Student: The target is an enoyl-CoA hydratase/isomerase family protein from Hyphomicrobiales.

Target sequence: MYGGATDLALACDFRIGIESCSLHMSPARLGIRYYYSGLRRYVERLGLSGALRLFLLGEQIDTATMLRISFLSEICAPDALEARLDTVSGTLAQRSPASLRGLKASLNAICRGAADPTEINRGFIESLSSPDAMVGLAAWSHRRAPKFADAQDVG

Starting binder: MSHRLRLIRDDDGEIISSIFVLQPDIDADNPRKYDAAEVYEEDGKIVVYVPPGYTQADVDALVEMVREALDISPDEVEVRWLDDDDQ

Here is the predicted structure of the unmutated complex.
Amino acid sequence: MYGGATDLALACDFRIGIESCSLHMSPARLGIRYYYSGLRRYVERLGLSGALRLFLLGEQIDTATMLRISFLSEICAPDALEARLDTVSGTLAQRSPASLRGLKASLNAICRGAADPTEINRGFIESLSSPDAMVGLAAWSHRRAPKFADAQDVG
Amino acid sequence: MSHRLRLIRDDDGEIISSIFVLQPDIDADNPRKYDAAEVYEEDGKIVVYVPPGYTQADVDALVEMVREALDISPDEVEVRWLDDDDQ
């Protein structure tokens, strides 16, 4: 895996690697540079150290190294892939959609250095009195999975 | 080159997350093998195969994600719809 496909992968929230995959970046070997949005996303997802490793050394890295530098969220066996995808999808579908969107937006803004702490804290305070918070707290106190009203806006 | 992009949805059908799968190309002759959107480079264009169940709004969001990630213009992305009758 290399080039622009890696940028699409890093734009996703999660990255799952099948065993025996490899990754490398060739700009330095080719005597060329890389575009801003790609470099920004590498630093955002991997940190400066991981980005420098890939772009300056240009060495092929294995699946285990990809996990260590956070390029992969996880590794799974090929025959476990469909079950794992279904599990991740199901887990996210059981969460409050409003909470997921807000948390994801805030975490991404922090990562880009564009976070507004006042807006993030306001969203947190507002969430404490939301219908989903009431459902989630009740389910947690009874040790059961919550069911949120994501198909209808019940306020 | 073969890889998969899965969009995660709530019960309302709205996209809430995304998963990219890195895998060796084990069946490059059958791009419709998986139930998630797949992205290929063909003849200097990016081709996105979209499985059944996606709406136009889902496809627009997916194409925007691809264009932003790859820093390419809209006319460099081709969408091919897979539906139940084409499988």

However plausible, the structures and binding effects here are all computed, not measured.

How does a candidate with D11E, E14I and S18W fare?

Tutor: The trio is predicted to be harmless, and the start remains the running best. Binder Ser18 pairs its backbone with target Asp13 and Phe14. Tryptophan reaches target Leu8 and Ala11 but loses the Phe14 bond, while the swapped loop residues lose touch with target Asp150 and Arg101. Gains and losses may cancel.

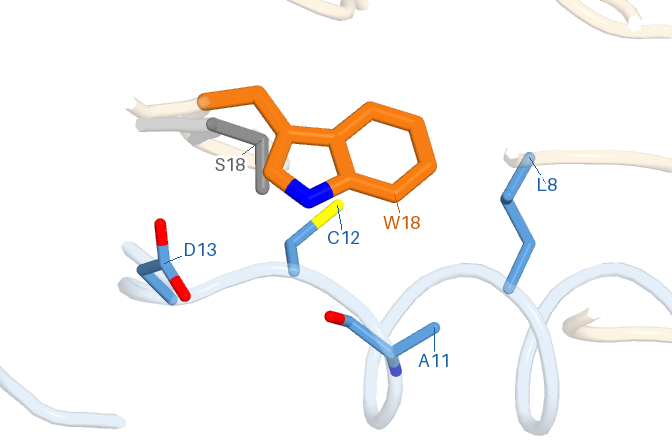
S18W, with the old side chain gray, the new one orange, and target Leu8, Ala11, Cys12 and Asp13 blue. The close-ups each come from a single predicted structure, whose polar contacts are dashed; the text counts only contacts that most of the models share.

Student: What about R4Y, in the first strand?

Tutor: It scores level with the running best and is not kept. Binder Arg4 forms a salt bridge with target Glu82, whereas tyrosine leans on target Leu85. Trading a charge pair for a nonpolar contact seems an even exchange.

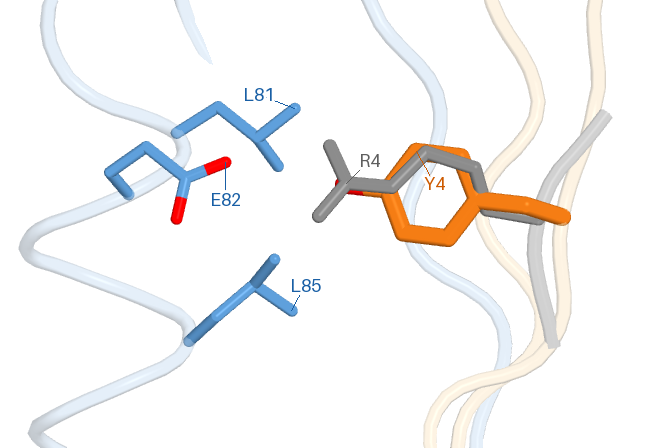
R4Y beside target Leu81, Glu82 and Leu85.

Student: And S18H, L22N and Q23D together?

Tutor: They are predicted to be tolerated, without displacing the start. In the binder's second strand, His18 preserves the backbone pairing. Asn22 gives up leucine's contacts with target Met1, Phe71 and Leu72 and its backbone bond to Ile18, but still bonds to target Ile16. Binder Asp23 adds a contact with target Leu81.

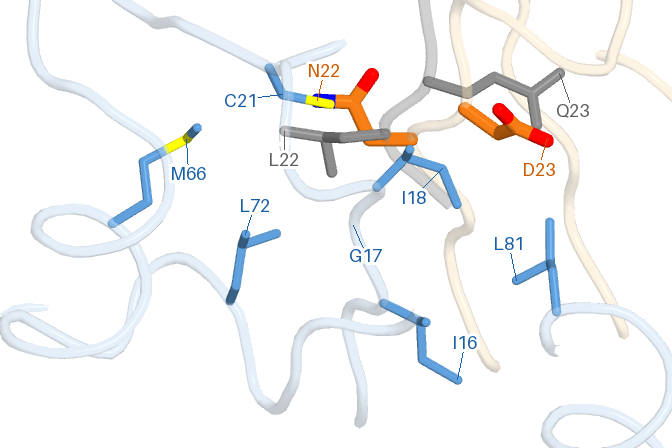
L22N and Q23D near target Ile16, Ile18, Leu72 and Leu81.

Student: What happens with E14D, S18M and D71L?

Tutor: This candidate scores below the running best and is dropped. Beforehand, binder Ser18 pairs with the target's backbone, while loop residues Glu14 and Asp71 only graze target Arg101 and Ser37, respectively. The altered binder cannot be placed reliably, so contacts offer no explanation.

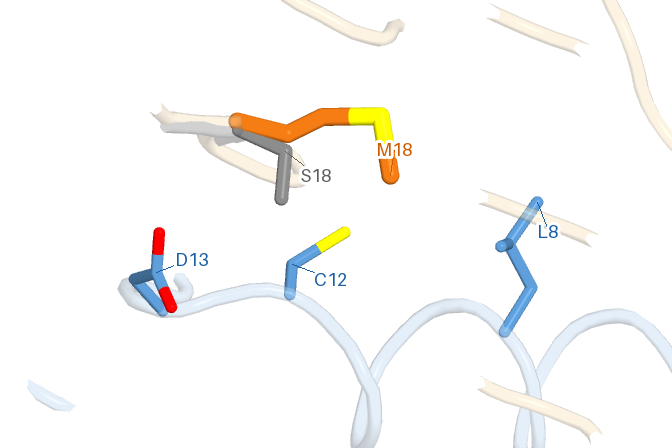
S18M with target Leu8, Cys12 and Asp13.

Student: How about M65F, in the binder's helix?

Tutor: It is predicted to be helpful and becomes the running best. Methionine touches target Leu8, and phenylalanine reaches both Leu8 and Cys12. A broad, rigid ring probably covers this nonpolar patch better than a flexible chain. Binder Leu70 also joins in against target Leu8.

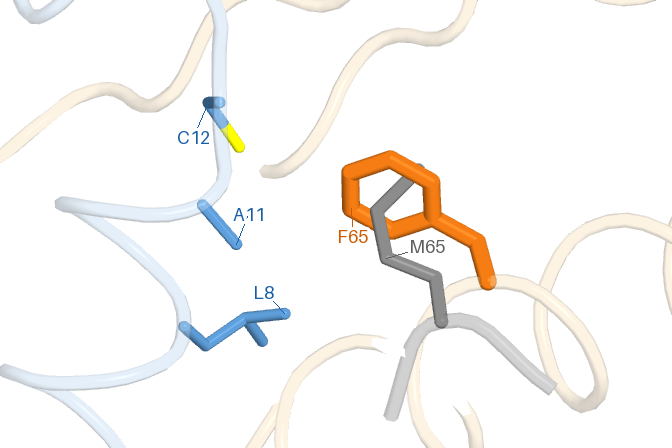
M65F alongside target Leu8, Ala11 and Cys12.

Student: With Phe65 in place, what do H3Y, R9P and I46L do?

Tutor: The candidate is expected to be a stronger binder, and all three strand swaps carry forward. Binder Ile46 has no lasting contact, but leucine nestles against target Tyr2 and Gly4, with a backbone hydrogen bond to Tyr2. Binder Tyr3 meets target Ala5 as histidine does, and Pro9 just brushes target Gln152. Leu46 shows the clearest change, though the gain cannot be assigned to one swap.

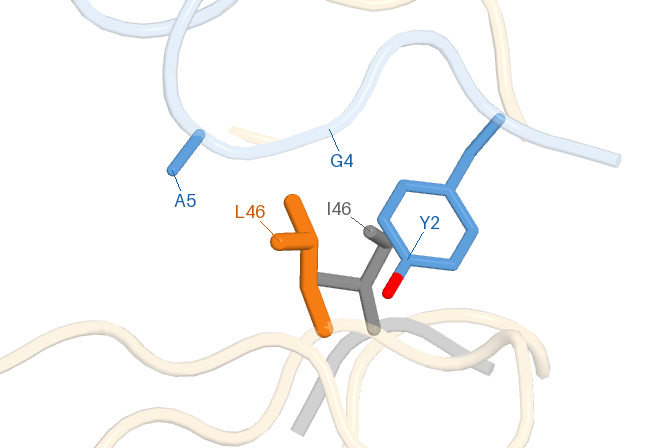
I46L next to target Tyr2, Gly4 and Ala5.

Student: What does I8V do in the first strand?

Tutor: Here it is predicted to be harmless, but it is not adopted. Binder Ile8 lies against target Ser89, Leu92 and Ala93. Valine, a carbon shorter, no longer reaches Ala93, and binder Asp11 lets go of target Asp150, at no evident cost to this design.

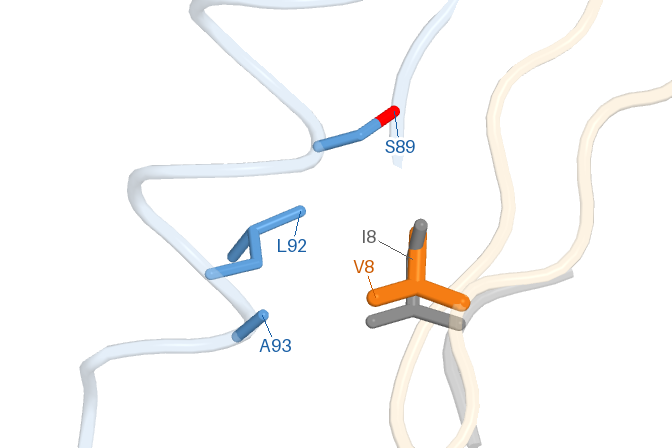
I8V facing target Ser89, Leu92 and Ala93.

Student: And L22P, at the end of the second strand?

Tutor: That swap is predicted to be damaging, so leucine stays. Binder Leu22 makes backbone hydrogen bonds with target Ile16 and Ile18 and touches Phe71. Proline loses these and rests against target Gly17 and Cys21. Lacking an amide hydrogen, it probably disrupts the strand pairing, which the tolerated asparagine partly preserves.

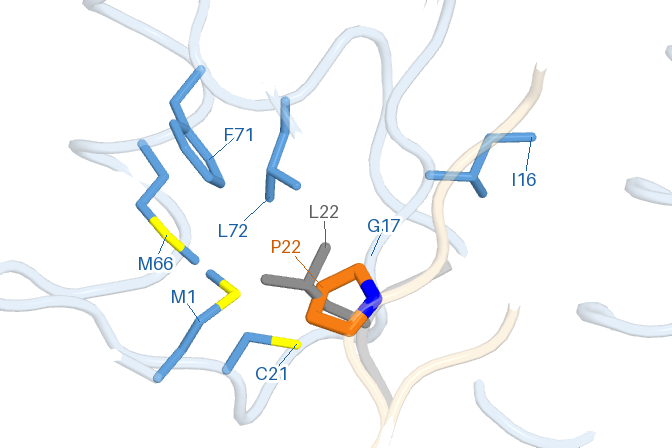
L22P among target Ile16, Gly17, Cys21 and Phe71.

Student: What comes of F20Y, E41D and L46I?

Tutor: A weaker binder is expected, and none is kept. Binder Tyr20 retains the backbone pairing but exchanges target Ala5 and Leu8 for Arg15. In the binder's third strand, the shorter Asp41 loses glutamate's hydrogen bond to the backbone of target Ala5. Binder Ile46 loses target Tyr2 and Gly4. Any of these could contribute.

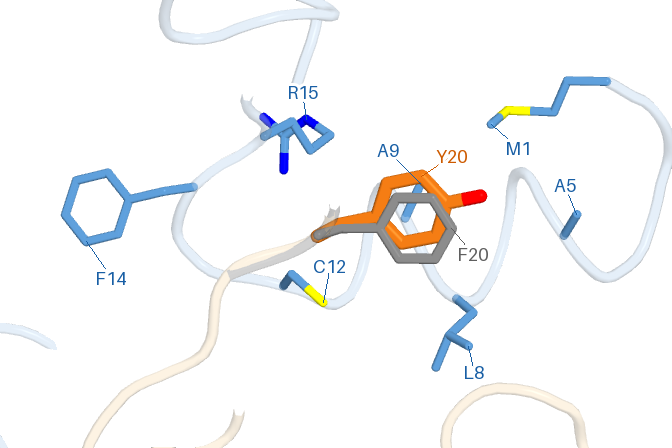
F20Y with target Ala5, Leu8, Ala9, Cys12 and Arg15.

Student: How does V66Y, in the helix, compare?

Tutor: It scores far below the running best and is discarded. Binder Val66 sits against target Leu8. Tyrosine keeps that contact and adds a hydrogen bond to the backbone of target Gly4, so the contacts alone don't explain the drop. Perhaps the large ring disturbs how the helix seats.

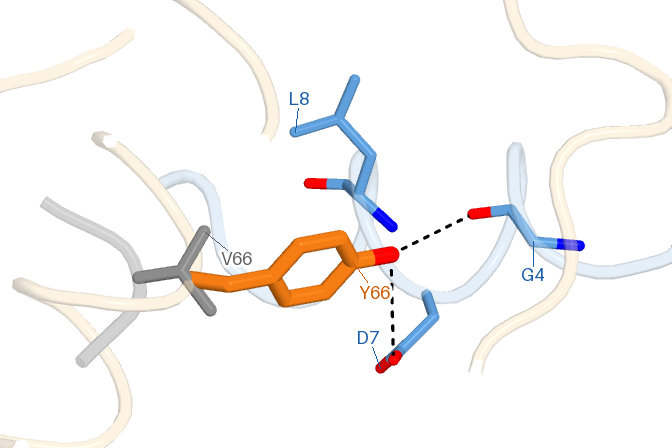
V66Y near target Gly4, Asp7 and Leu8, with the old binder overlaid on the new pose.

Student: What about F20A, in the second strand?

Tutor: It is predicted to be highly advantageous and gives the new running best. Alanine gives up the ring's contacts with target Ala5 and Leu8, but still touches Ala9 and Cys12 and pairs with target Phe14 and Ile16. Binder Met1 now reaches target Thr6 and Phe71, and binder Tyr3 bonds to the backbone of target Ala5. Removing bulk may let the binder's N-terminus settle against the target, outweighing a lost salt bridge between binder Arg6 and target Asp86.

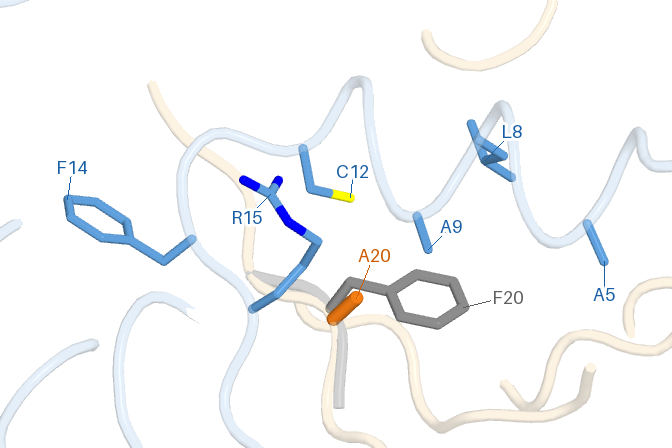
F20A with target Ala5, Leu8, Ala9, Cys12 and Phe14.

Student: Building on Ala20, how do I8V, L62V and V66A fare?

Tutor: The set is predicted to be harmful and is left behind. Binder Val8 retains isoleucine's partners, Ala66 still meets target Leu8, and helix position 62 has no stable target contact either way. Binder Met1 and Tyr3 lose their newly gained contacts. Each swap trims a nonpolar side chain, which might loosen packing, but their effects cannot be separated here.

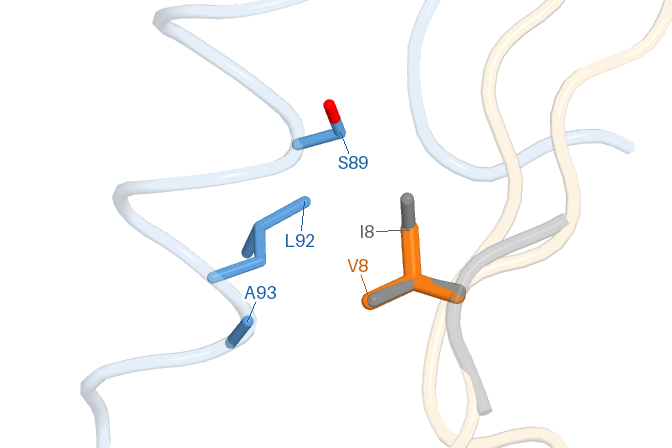
I8V beside target Ser89, Leu92 and Ala93.

Student: Suppose I8V and L62V come with K45R instead?

Tutor: That also scores below the running best, which stands. Binder positions 8 and 62 show no change in target contacts, and position 45, in the fourth strand, shifts from skimming target Met1 to skimming Tyr2. Binder Glu41 loses its hold on target Tyr2 and Gly3, which may matter.

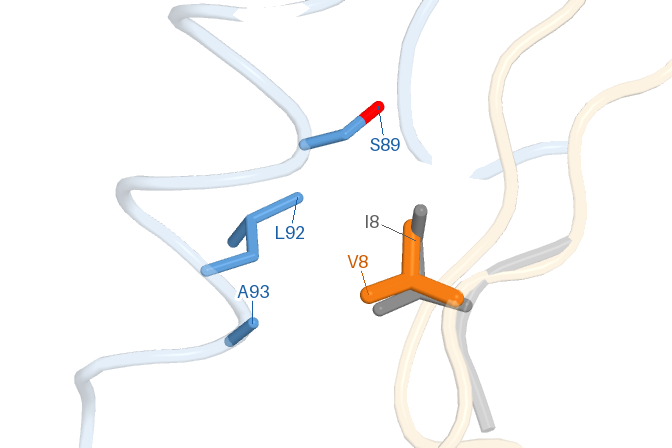
I8V and target Ser89, Leu92 and Ala93.

Student: And I8V alone, on this running best?

Tutor: Now it is expected to give a much weaker binder, so Ile8 stays. Valine still touches target Ser89, Leu92 and Ala93, leaving no local explanation. Farther off, binder Met1 leaves target Thr6 and Phe71, and binder Tyr3 loses its bond to the backbone of target Ala9. Since the same swap is tolerated before F20A, the Ala20 design may depend more on isoleucine to hold its position.

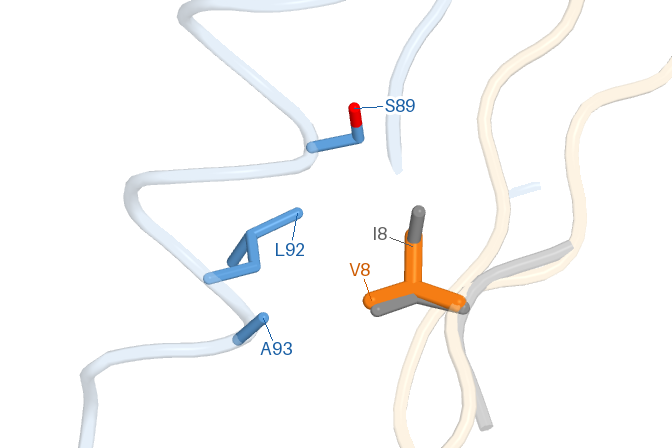
I8V against target Ser89, Leu92 and Ala93.

Student: What of I8V with V39A and K45R?

Tutor: The combination is predicted to be damaging and is not retained. Binder Val39, in the third strand, spans target Ala5 and Leu8, while alanine reaches only Ala5. Binder Arg45, like lysine, hardly meets target Met1. Because I8V alone hurts this design, the other swaps need not be to blame.

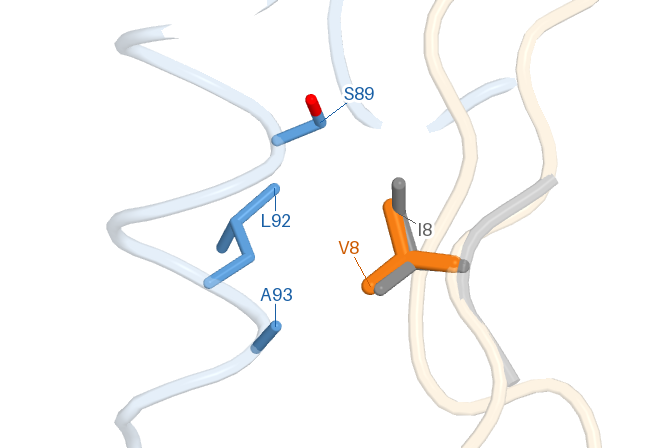
I8V near target Ser89, Leu92 and Ala93.

Student: How does Y40E, in the third strand, turn out?

Tutor: It scores below the running best, so tyrosine remains. Either residue makes only glancing contact with target Ala5, which explains little. Binder Met1 again leaves target Thr6 and Phe71, and binder Tyr3 moves its hydrogen bond from target Ala5 to Thr6, suggesting an indirect effect.

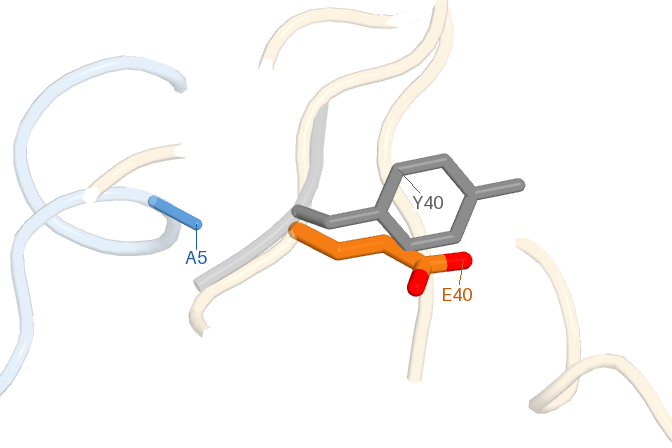
Y40E next to target Ala5.

Student: Which candidate is best overall?

Tutor: The one carrying H3Y, R9P, F20A, I46L and M65F. It scores far above the start, and its interface is modelled with confidence.

Its sequence: MSYRLRLIPDDDGEIISSIAVLQPDIDADNPRKYDAAEVYEEDGKLVVYVPPGYTQADVDALVEFVREALDISPDEVEVRWLDDDDQ

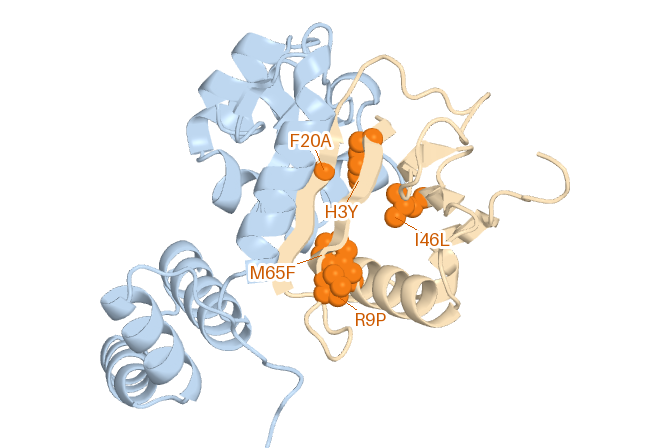
The whole final complex, with the target pale blue, the binder pale orange and side chains that differ from the start as orange spheres.

Student: So what does this target want from a binder?

Tutor: The predictions favor a strand whose backbone, at binder positions 18, 20 and 22, pairs with target Asp13, Phe14, Ile16 and Ile18, with a small alanine at position 20. Nonpolar side chains flank it. On one side, binder Ile8, Ile19 and Val21 cover the target helix from Leu81 to Ala93. On the other, binder Val39, Val66, Leu70 and an aromatic Phe65 surround target Leu8.

Around the edges, the favored design sets binder Met1, Tyr3, Glu41 and Leu46 against the target's N-terminal stretch, while binder Arg4 and Asp10 form salt bridges with target Glu82 and Arg101, respectively.

In the binder, the predictions argue against proline at 22, tyrosine at 66, glutamate at 40 and, once Ala20 is present, valine at 8. They favor matching size to each site, with a ring at 65 but only a methyl group at 20.